A nanobody against a DUF4394 domain-containing protein from Planctomycetia

The starting design is a 123-residue nanobody that meets its target with all three CDRs and part of its framework.

Target: MATLTVQTSTFAGLNHTSAAASTADNFANDGRTFLLFTNANASARTLTIAANATSRPGFGSIATPATVVTLPGSATNGGLAVVGPFPTERFNDITTGRVSYTLDVATGMTVAAVKLASYL

Starting nanobody: QVQLVESGGGLVQAGGSLRLSCAASGSISNIYGMGWYRQAPGKERELVAAILGSGVRMYADSVKGRFTISRDNAKNTVYLQMNSLKPEDTAVYYCNFNLYRRRGGDFDFNDYWGKGTPVTVSS

A model of the two together, with the target as the first chain:
Amino acid sequence: MATLTVQTSTFAGLNHTSAAASTADNFANDGRTFLLFTNANASARTLTIAANATSRPGFGSIATPATVVTLPGSATNGGLAVVGPFPTERFNDITTGRVSYTLDVATGMTVAAVKLASYL
Amino acid sequence: QVQLVESGGGLVQAGGSLRLSCAASGSISNIYGMGWYRQAPGKERELVAAILGSGVRMYADSVKGRFTISRDNAKNTVYLQMNSLKPEDTAVYYCNFNLYRRRGGDFDFNDYWGKGTPVTVSS
Repeated sequence: MATLTVQTSTFAGLNHTSAAASTADNFANDGRTFLLFTNANASARTLTIAANATSRPGFGSIATPATVVTLPGSATNGGLAVVGPFPTERFNDITTGRVSYTLDVATGMTVAAVKLASYL
Repeated sequence: QVQLVESGGGLVQAGGSLRLSCAASGSISNIYGMGWYRQAPGKERELVAAILGSGVRMYADSVKGRFTISRDNAKNTVYLQMNSLKPEDTAVYYCNFNLYRRRGGDFDFNDYWGKGTPVTVSS
């Protein structure tokens, strides 16, 4: 499982970098984090995001379904997709604050993780 | 240092079953996730199944309903039960542990990989 670096966007802008996706990745999530995908394939791809929070205080164990997202093929606006933000109470591993996802096929996929800066 | 030892691979007829095991030894820090990946000749390595530290399981669509991932946390061991095997499942199967340690206000992550165990499914 690969570990993505999260890049910060500010009002000064971000010229982000993307990397080749793997079939399983994780990233740090502060609740203001997005994934930017590019699908160079003609066919759509399926993104599945784990509901990594498995309990709530006072409720014990909870079972939340994974989130399934269709990432369009390259003929649909160049195969670009933005996914997020991710509610921390649904998607974060409670210890690390990380979110995990899978792709059905990673070939021809690139990804970047970007968060919004927090201002006072 | 972490070492991963895989076992349970081999040759099997289509429709058959195999059970893979992977034991981690050495300085085992906190486990973010454990999983199985596979690589067929001329293809990229792909996820087969993962079990996260939270207990959440994730599967490739091609193996859902046929493969089951499980773990024994006391033994730092991950298992893959492979049922209804198909020739398309022929690959080298790799164990992966994603470990972390706290470092200041953040976490350091390290991936560890086994050497791989060959699985051949004959028609």

Numbering is sequential along each chain, with no antibody scheme. All structures are computed, and each substitution's effect is inferred from how a model rates the interface, with nothing measured.

The nanobody's Tyr37 and Asn96 hydrogen-bond to the backbone of target Met1. In CDR1, Tyr32 touches target Met1, Asn26, Asp93 and Arg98 and bonds to Asn52 and Ser100. Framework Leu47 rests on target Thr23, Ala24 and Thr102, CDR2 lies across neighbouring strands, and three CDR3 aromatics cover the target loop bearing Thr95, Thr96 and Arg98. Each variant is compared with the parent sequence, the best design up to that point.

With Y100Q + D111S, computed binding falls sharply. In the parent's CDR3, Tyr100 lies against target Thr95 and Thr96, while Asp111 only grazes Met1 and Ala2. The variant has no reliable pose. Losing a ring that covers two threonines may be costly, though either substitution could be responsible.

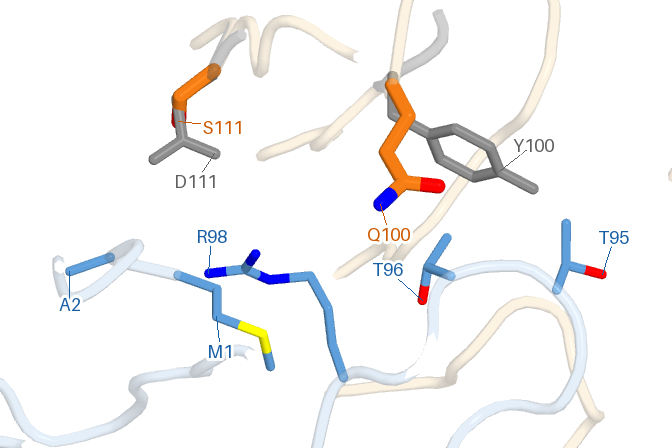
Y100Q + D111S laid onto the parent's pose near target Met1, Thr95 and Thr96, with old side chains gray, new ones orange and target residues blue. Only one of the repeated predictions is pictured each time, with dashes for its possible hydrogen bonds; only those that persist from model to model count as bonds in the text.

Y32H + F107M has a strongly negative predicted effect. The nanobody's His32 bonds to target Thr96 and touches Arg98, but gives up tyrosine's other contacts, including the bonds to Asn52 and Ser100. Binder Ser54 also loses its bond to target Asn52. Since Met107 rests on target Thr96 as phenylalanine did, the visible disruption centres on position 32.

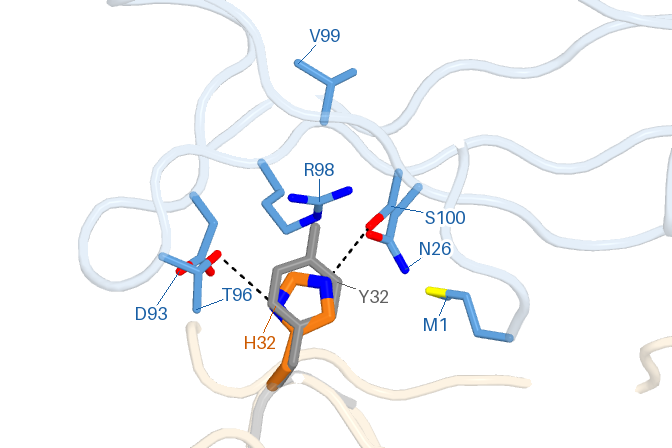
Y32H with target Asn26, Asp93, Thr96, Arg98 and Ser100.

S54D + M58L, both in CDR2, sends computed binding far down, and the complex cannot be placed with confidence. The parent's Ser54 bonds to target Asn52, and its Met58 stretches over Thr48, Ala50, Tyr101 and Thr102. Branched leucine may fit that surface less well than flexible methionine, and the new aspartate could be repelled by target Asp93.

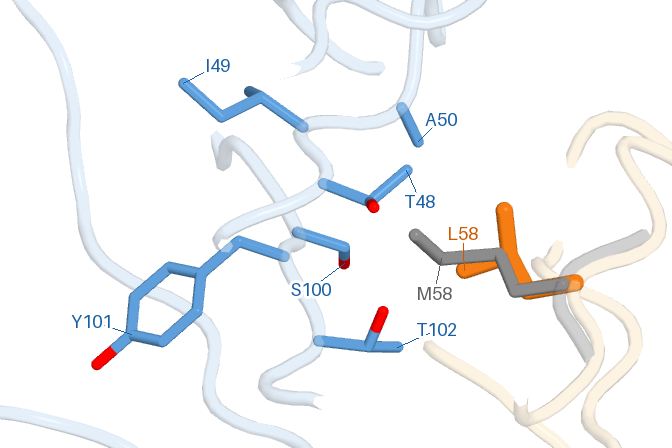
M58L laid onto the parent's pose, over target Thr48, Ala50, Tyr101 and Thr102.

For Y32I + F107Y, the predicted effect is positive. The nanobody's Ile32 retains only the packing against target Asn26 and Arg98, and Tyr107 makes no lasting contact. Binder Leu52 leaves target Met1, and Phe109 leaves Thr96. In exchange, binder Ser54 switches from target Asn52 to Asp93, bonding through both backbone and side chain, and Met58 reaches target Ser100. CDR2 may settle better beside a compact nonpolar residue at 32, though neither substitution is tested alone. Both enter the parent sequence.

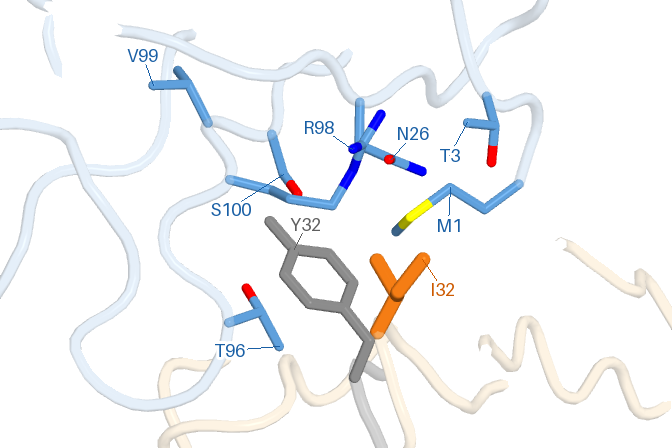
Y32I beside target Asn26, Thr96 and Arg98.

Computed binding drops steeply with L52Q + N96G, which yields no dependable pose. The parent's Leu52 sits on target Ser100, and its Asn96 bonds to the backbone of Met1. Glutamine makes the first contact polar, and glycine removes the side chain behind the second, so each offers a plausible cause.

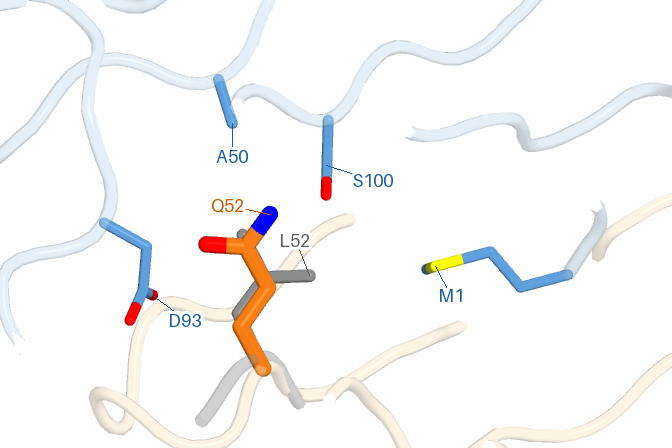
L52Q laid onto the parent's pose near target Ala50 and Ser100.

G53A + F109Y raises computed binding. In CDR2, Gly53 only skimmed target Asp93, Thr95 and Thr96, whereas alanine, with its added methyl, packs against Thr95. In CDR3, Tyr109 keeps phenylalanine's contacts with target Thr3 and Arg98 and adds a hydrogen bond to the arginine, as a ring with a hydroxyl is well suited to do. These small additions apparently outweigh binder Tyr100 slipping off target Thr96, and the pair is carried forward.

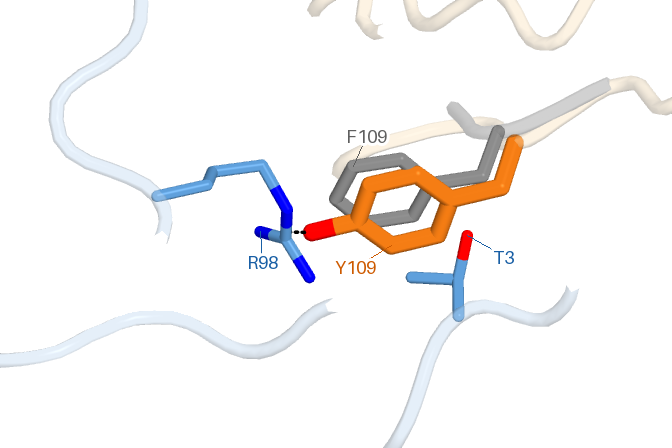
F109Y against target Thr3 and Arg98.

The predicted effect of I32Y + N98D is large and negative, with no trustworthy pose. The parent's Ile32 touches target Arg98, while its Asn98, in CDR3, packs on target Met1 and bonds to both that residue's backbone and Asn26. Aspartate has a similar shape but no side-chain hydrogen bond donor. Tyr32 was compatible with the starting pose, which points toward the aspartate, although the reversion may contribute.

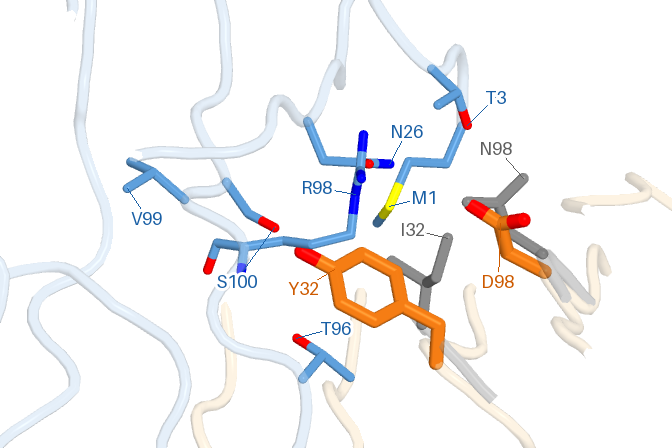
I32Y + N98D laid onto the parent's pose, with target Met1, Asn26 and Arg98.

L52N + A53N lowers computed binding greatly and leaves the docking unresolved. Two adjacent nonpolar side chains of CDR2, resting on target Ser100 and Thr95, become amides. These would need hydrogen bond partners to repay the cost of shedding water, and may find none here.

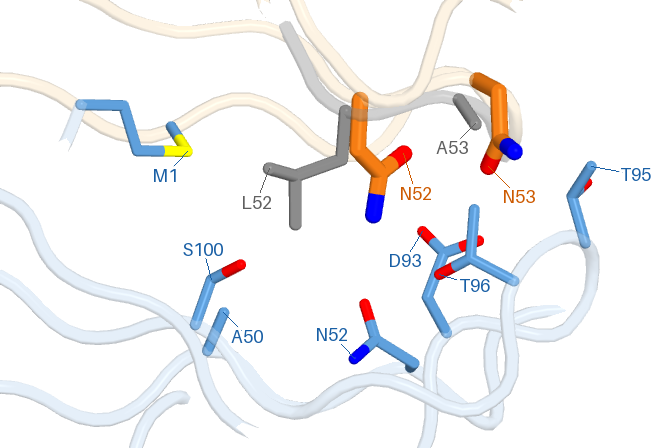
L52N + A53N laid onto the parent's pose near target Asp93, Thr95 and Ser100.

S54R + Y109H brings a heavy loss in computed binding. The parent's Ser54 bonds to target Asp93, and its Tyr109 covers Thr3 and Arg98. Arginine might be expected to pair with Asp93, but no credible pose emerges. It may be too long for this spot, or histidine too short to reproduce tyrosine's bond to Arg98.

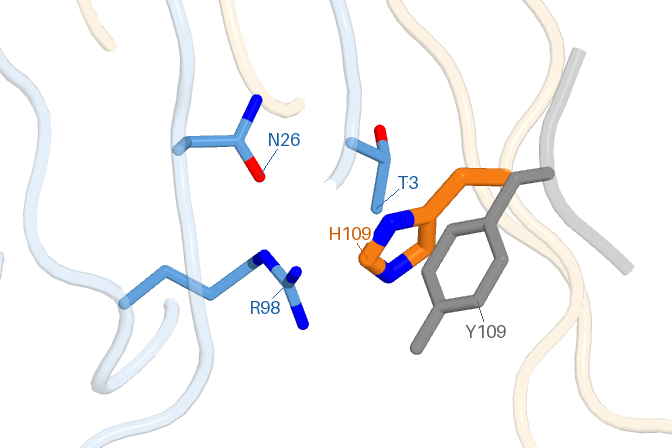
Y109H laid onto the parent's pose beside target Thr3, Asn26 and Arg98.

With A50M + D111W, the predicted effect is markedly negative. The parent's Ala50 and Asp111 both just brush target Met1. The variant docks differently, with Trp111 lying on target Thr46, Leu103 and Asp104 and bonding to Thr102, and Met50 barely reaching Thr46. The added bulk may not fit around Met1, and the new contacts evidently do not replace the old interface.

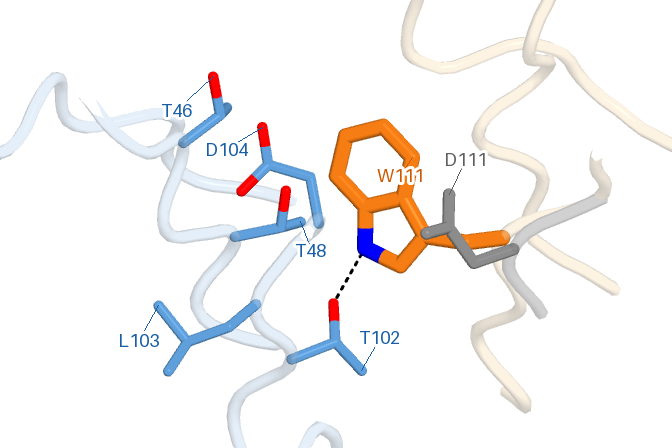
D111W near target Thr46, Thr102, Leu103 and Asp104, with the parent laid onto the new pose.

Computed binding goes down substantially for S54T + N98Y, and no pose is convincing. Threonine adds a branch where binder Ser54 meets target Asp93. Tyrosine replaces the small amide that links the nanobody to target Met1 and Asn26. Either could crowd a closely fitted set of hydrogen bonds.

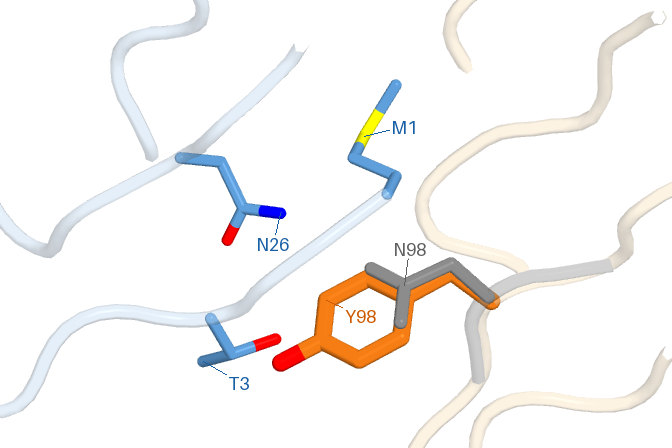
N98Y laid onto the parent's pose near target Met1, Thr3 and Asn26.

A53R + Y109D has a deeply negative predicted effect, without a well-defined complex. A long charged chain replaces the nanobody's methyl on target Thr95, and a carboxylate replaces its ring on Thr3 and Arg98. Aspartate complements Arg98 in charge but offers little packing surface, and any attraction is not enough to sustain this variant.

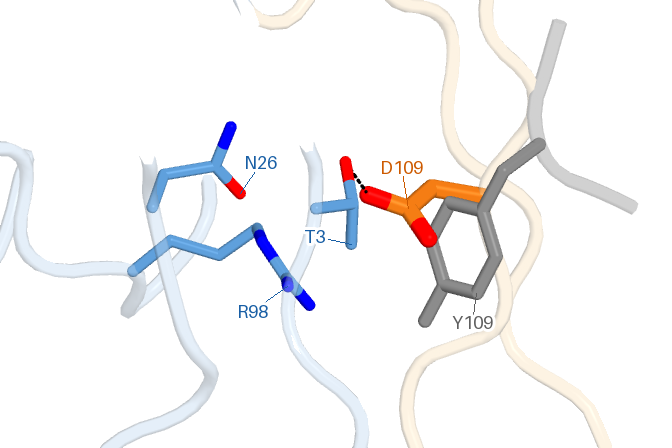
Y109D with target Thr3, Asn26 and Arg98.

A50I + S54T cuts computed binding severely. The nanobody's Ile50 packs on target Met1, which alanine hardly reached, but Thr54 loses both of serine's bonds to Asp93 and only skirts that loop. Binder Met58 shifts from target Ser100 to Thr48, and Tyr100 regains Thr96. Threonine's extra methyl may prevent the close approach that bonding to Asp93 requires.

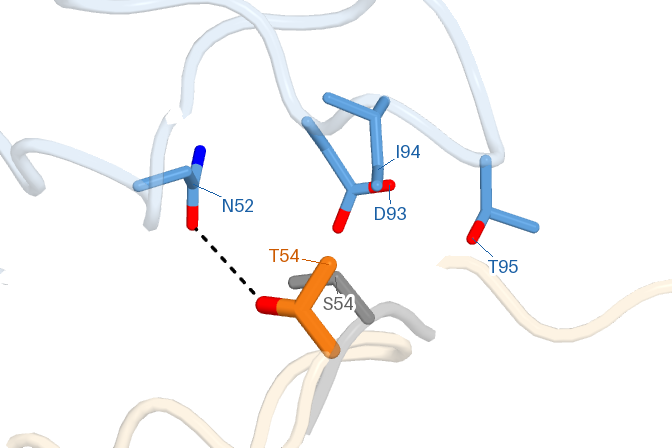
S54T beside target Asn52, Asp93, Ile94 and Thr95.

For N96S + Y100R, computed binding is far lower and the placement is uncertain. The parent's Tyr100 now only grazes target Thr96, but its Asn96 still bonds to the Met1 backbone. Serine may be too short to make that bond, and the new arginine would bring positive charge near target Arg98.

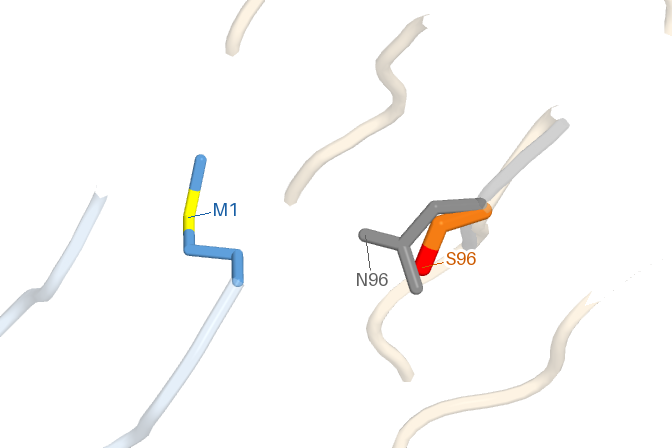
N96S laid onto the parent's pose at target Met1.

With A50I + S54G, computed binding goes up. The nanobody's Gly54 gives up serine's side-chain bond to target Asp93 but keeps the backbone one, and Ile50 lightly touches target Met1, Ala24 and Thr102. Binder Met58 gains target Thr48, while Leu47 lets go of Thr23 and Ala24. This variant differs from A50I + S54T only at 54, so glycine is clearly preferred to threonine there, probably because it lets the backbone approach Asp93. What Ile50 contributes remains open. Both substitutions join the parent sequence.

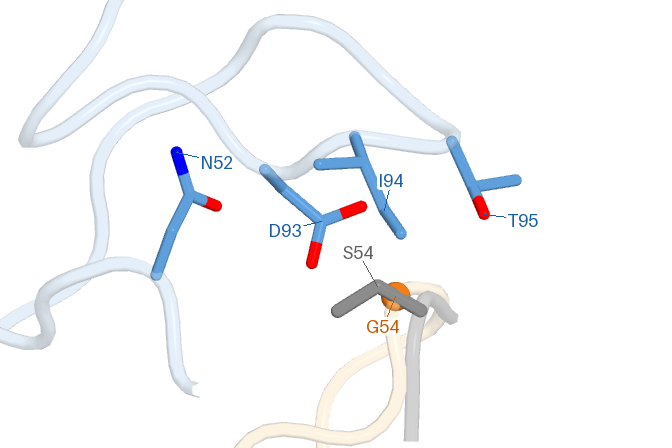
S54G against target Asp93, Ile94 and Thr95.

The predicted effect of L52K + G54S is strongly negative, and no clear pose remains. Serine at 54 bonded to target Asp93 in earlier parents, so suspicion falls mainly on lysine, which puts a charge where binder Leu52 rests on target Ser100. Serine could, however, be less welcome alongside binder Ile50.

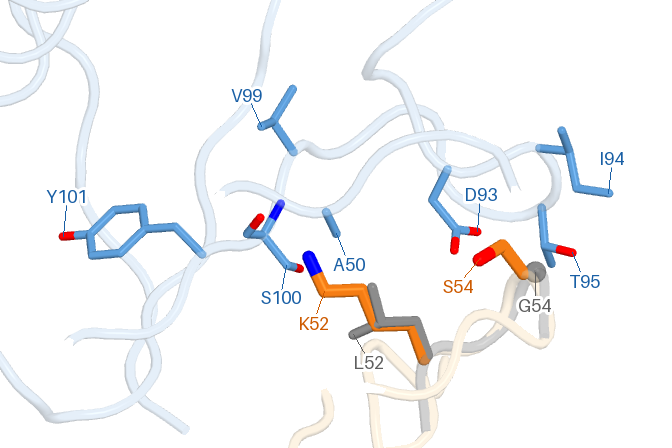
L52K + G54S laid onto the parent's pose near target Asp93, Thr95 and Ser100.

Y100I + D111N takes computed binding a long way down. The nanobody's Ile100 grazes target Arg98 where tyrosine grazed Thr96, and Asn111 gains a bond to the backbone of Met1, which aspartate hardly touched. Yet binder Tyr109 loses both its packing and its bond to target Arg98. Tyr100 or Asp111 may therefore help hold CDR3 in shape despite making little direct contact.

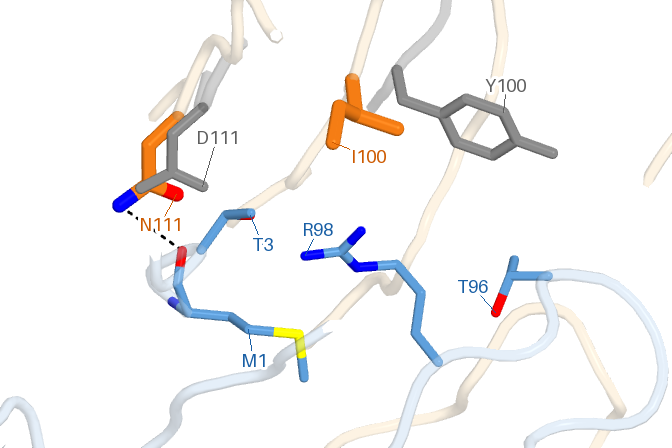
Y100I + D111N with target Met1, Thr3, Thr96 and Arg98.

The best design overall carries Y32I + A50I + G53A + S54G + F107Y + F109Y. Its computed binding is far above that of the start, and its interface is modelled with confidence.

Final nanobody: QVQLVESGGGLVQAGGSLRLSCAASGSISNIIGMGWYRQAPGKERELVAIILAGGVRMYADSVKGRFTISRDNAKNTVYLQMNSLKPEDTAVYYCNFNLYRRRGGDYDYNDYWGKGTPVTVSS

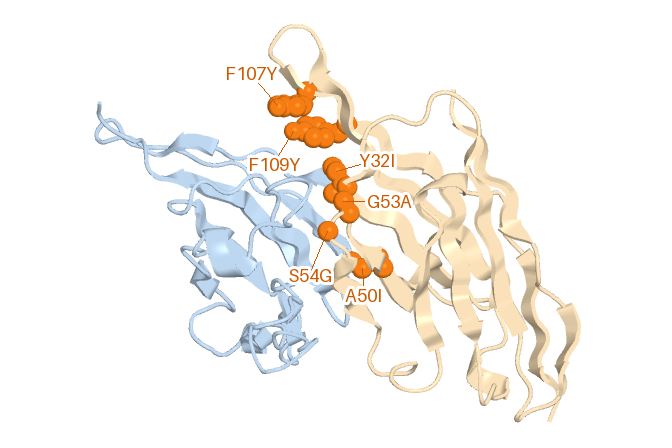
The whole final complex, with the target pale blue, the nanobody pale orange and side chains that differ from the start as orange spheres.

The predictions favor a binder that surrounds target Met1 with neutral hydrogen-bonding side chains. Binder Tyr37, Asn96 and Asn98 all bond to its backbone, and Asn98 also reaches target Thr3 and Asn26. Target Arg98 is best served by compact, nonpolar Ile32 together with Tyr109, which supplies both a ring and a hydrogen bond.

In CDR2, they favor very small residues against the target's loop, with Ala53 packing on and backbone-bonding to Thr95, and Gly54 bonding to Asp93. The target's strand surface takes nonpolar side chains: binder Leu52 on Ser100, Met58 across Thr48, Ala50 and Thr102, and Leu47 on Thr102. Framework Glu44 adds a bond to target Thr107.

Because substitutions come in pairs, the warnings are inferences. The predictions discourage polar or charged residues at binder positions 52 and 53, branching or charge at 54, replacing the asparagines at 96 and 98, and trading Tyr109 for something shorter, even with a complementary charge. They also favor keeping binder Tyr100 and Asp111, since every variant that alters either has much lower computed binding.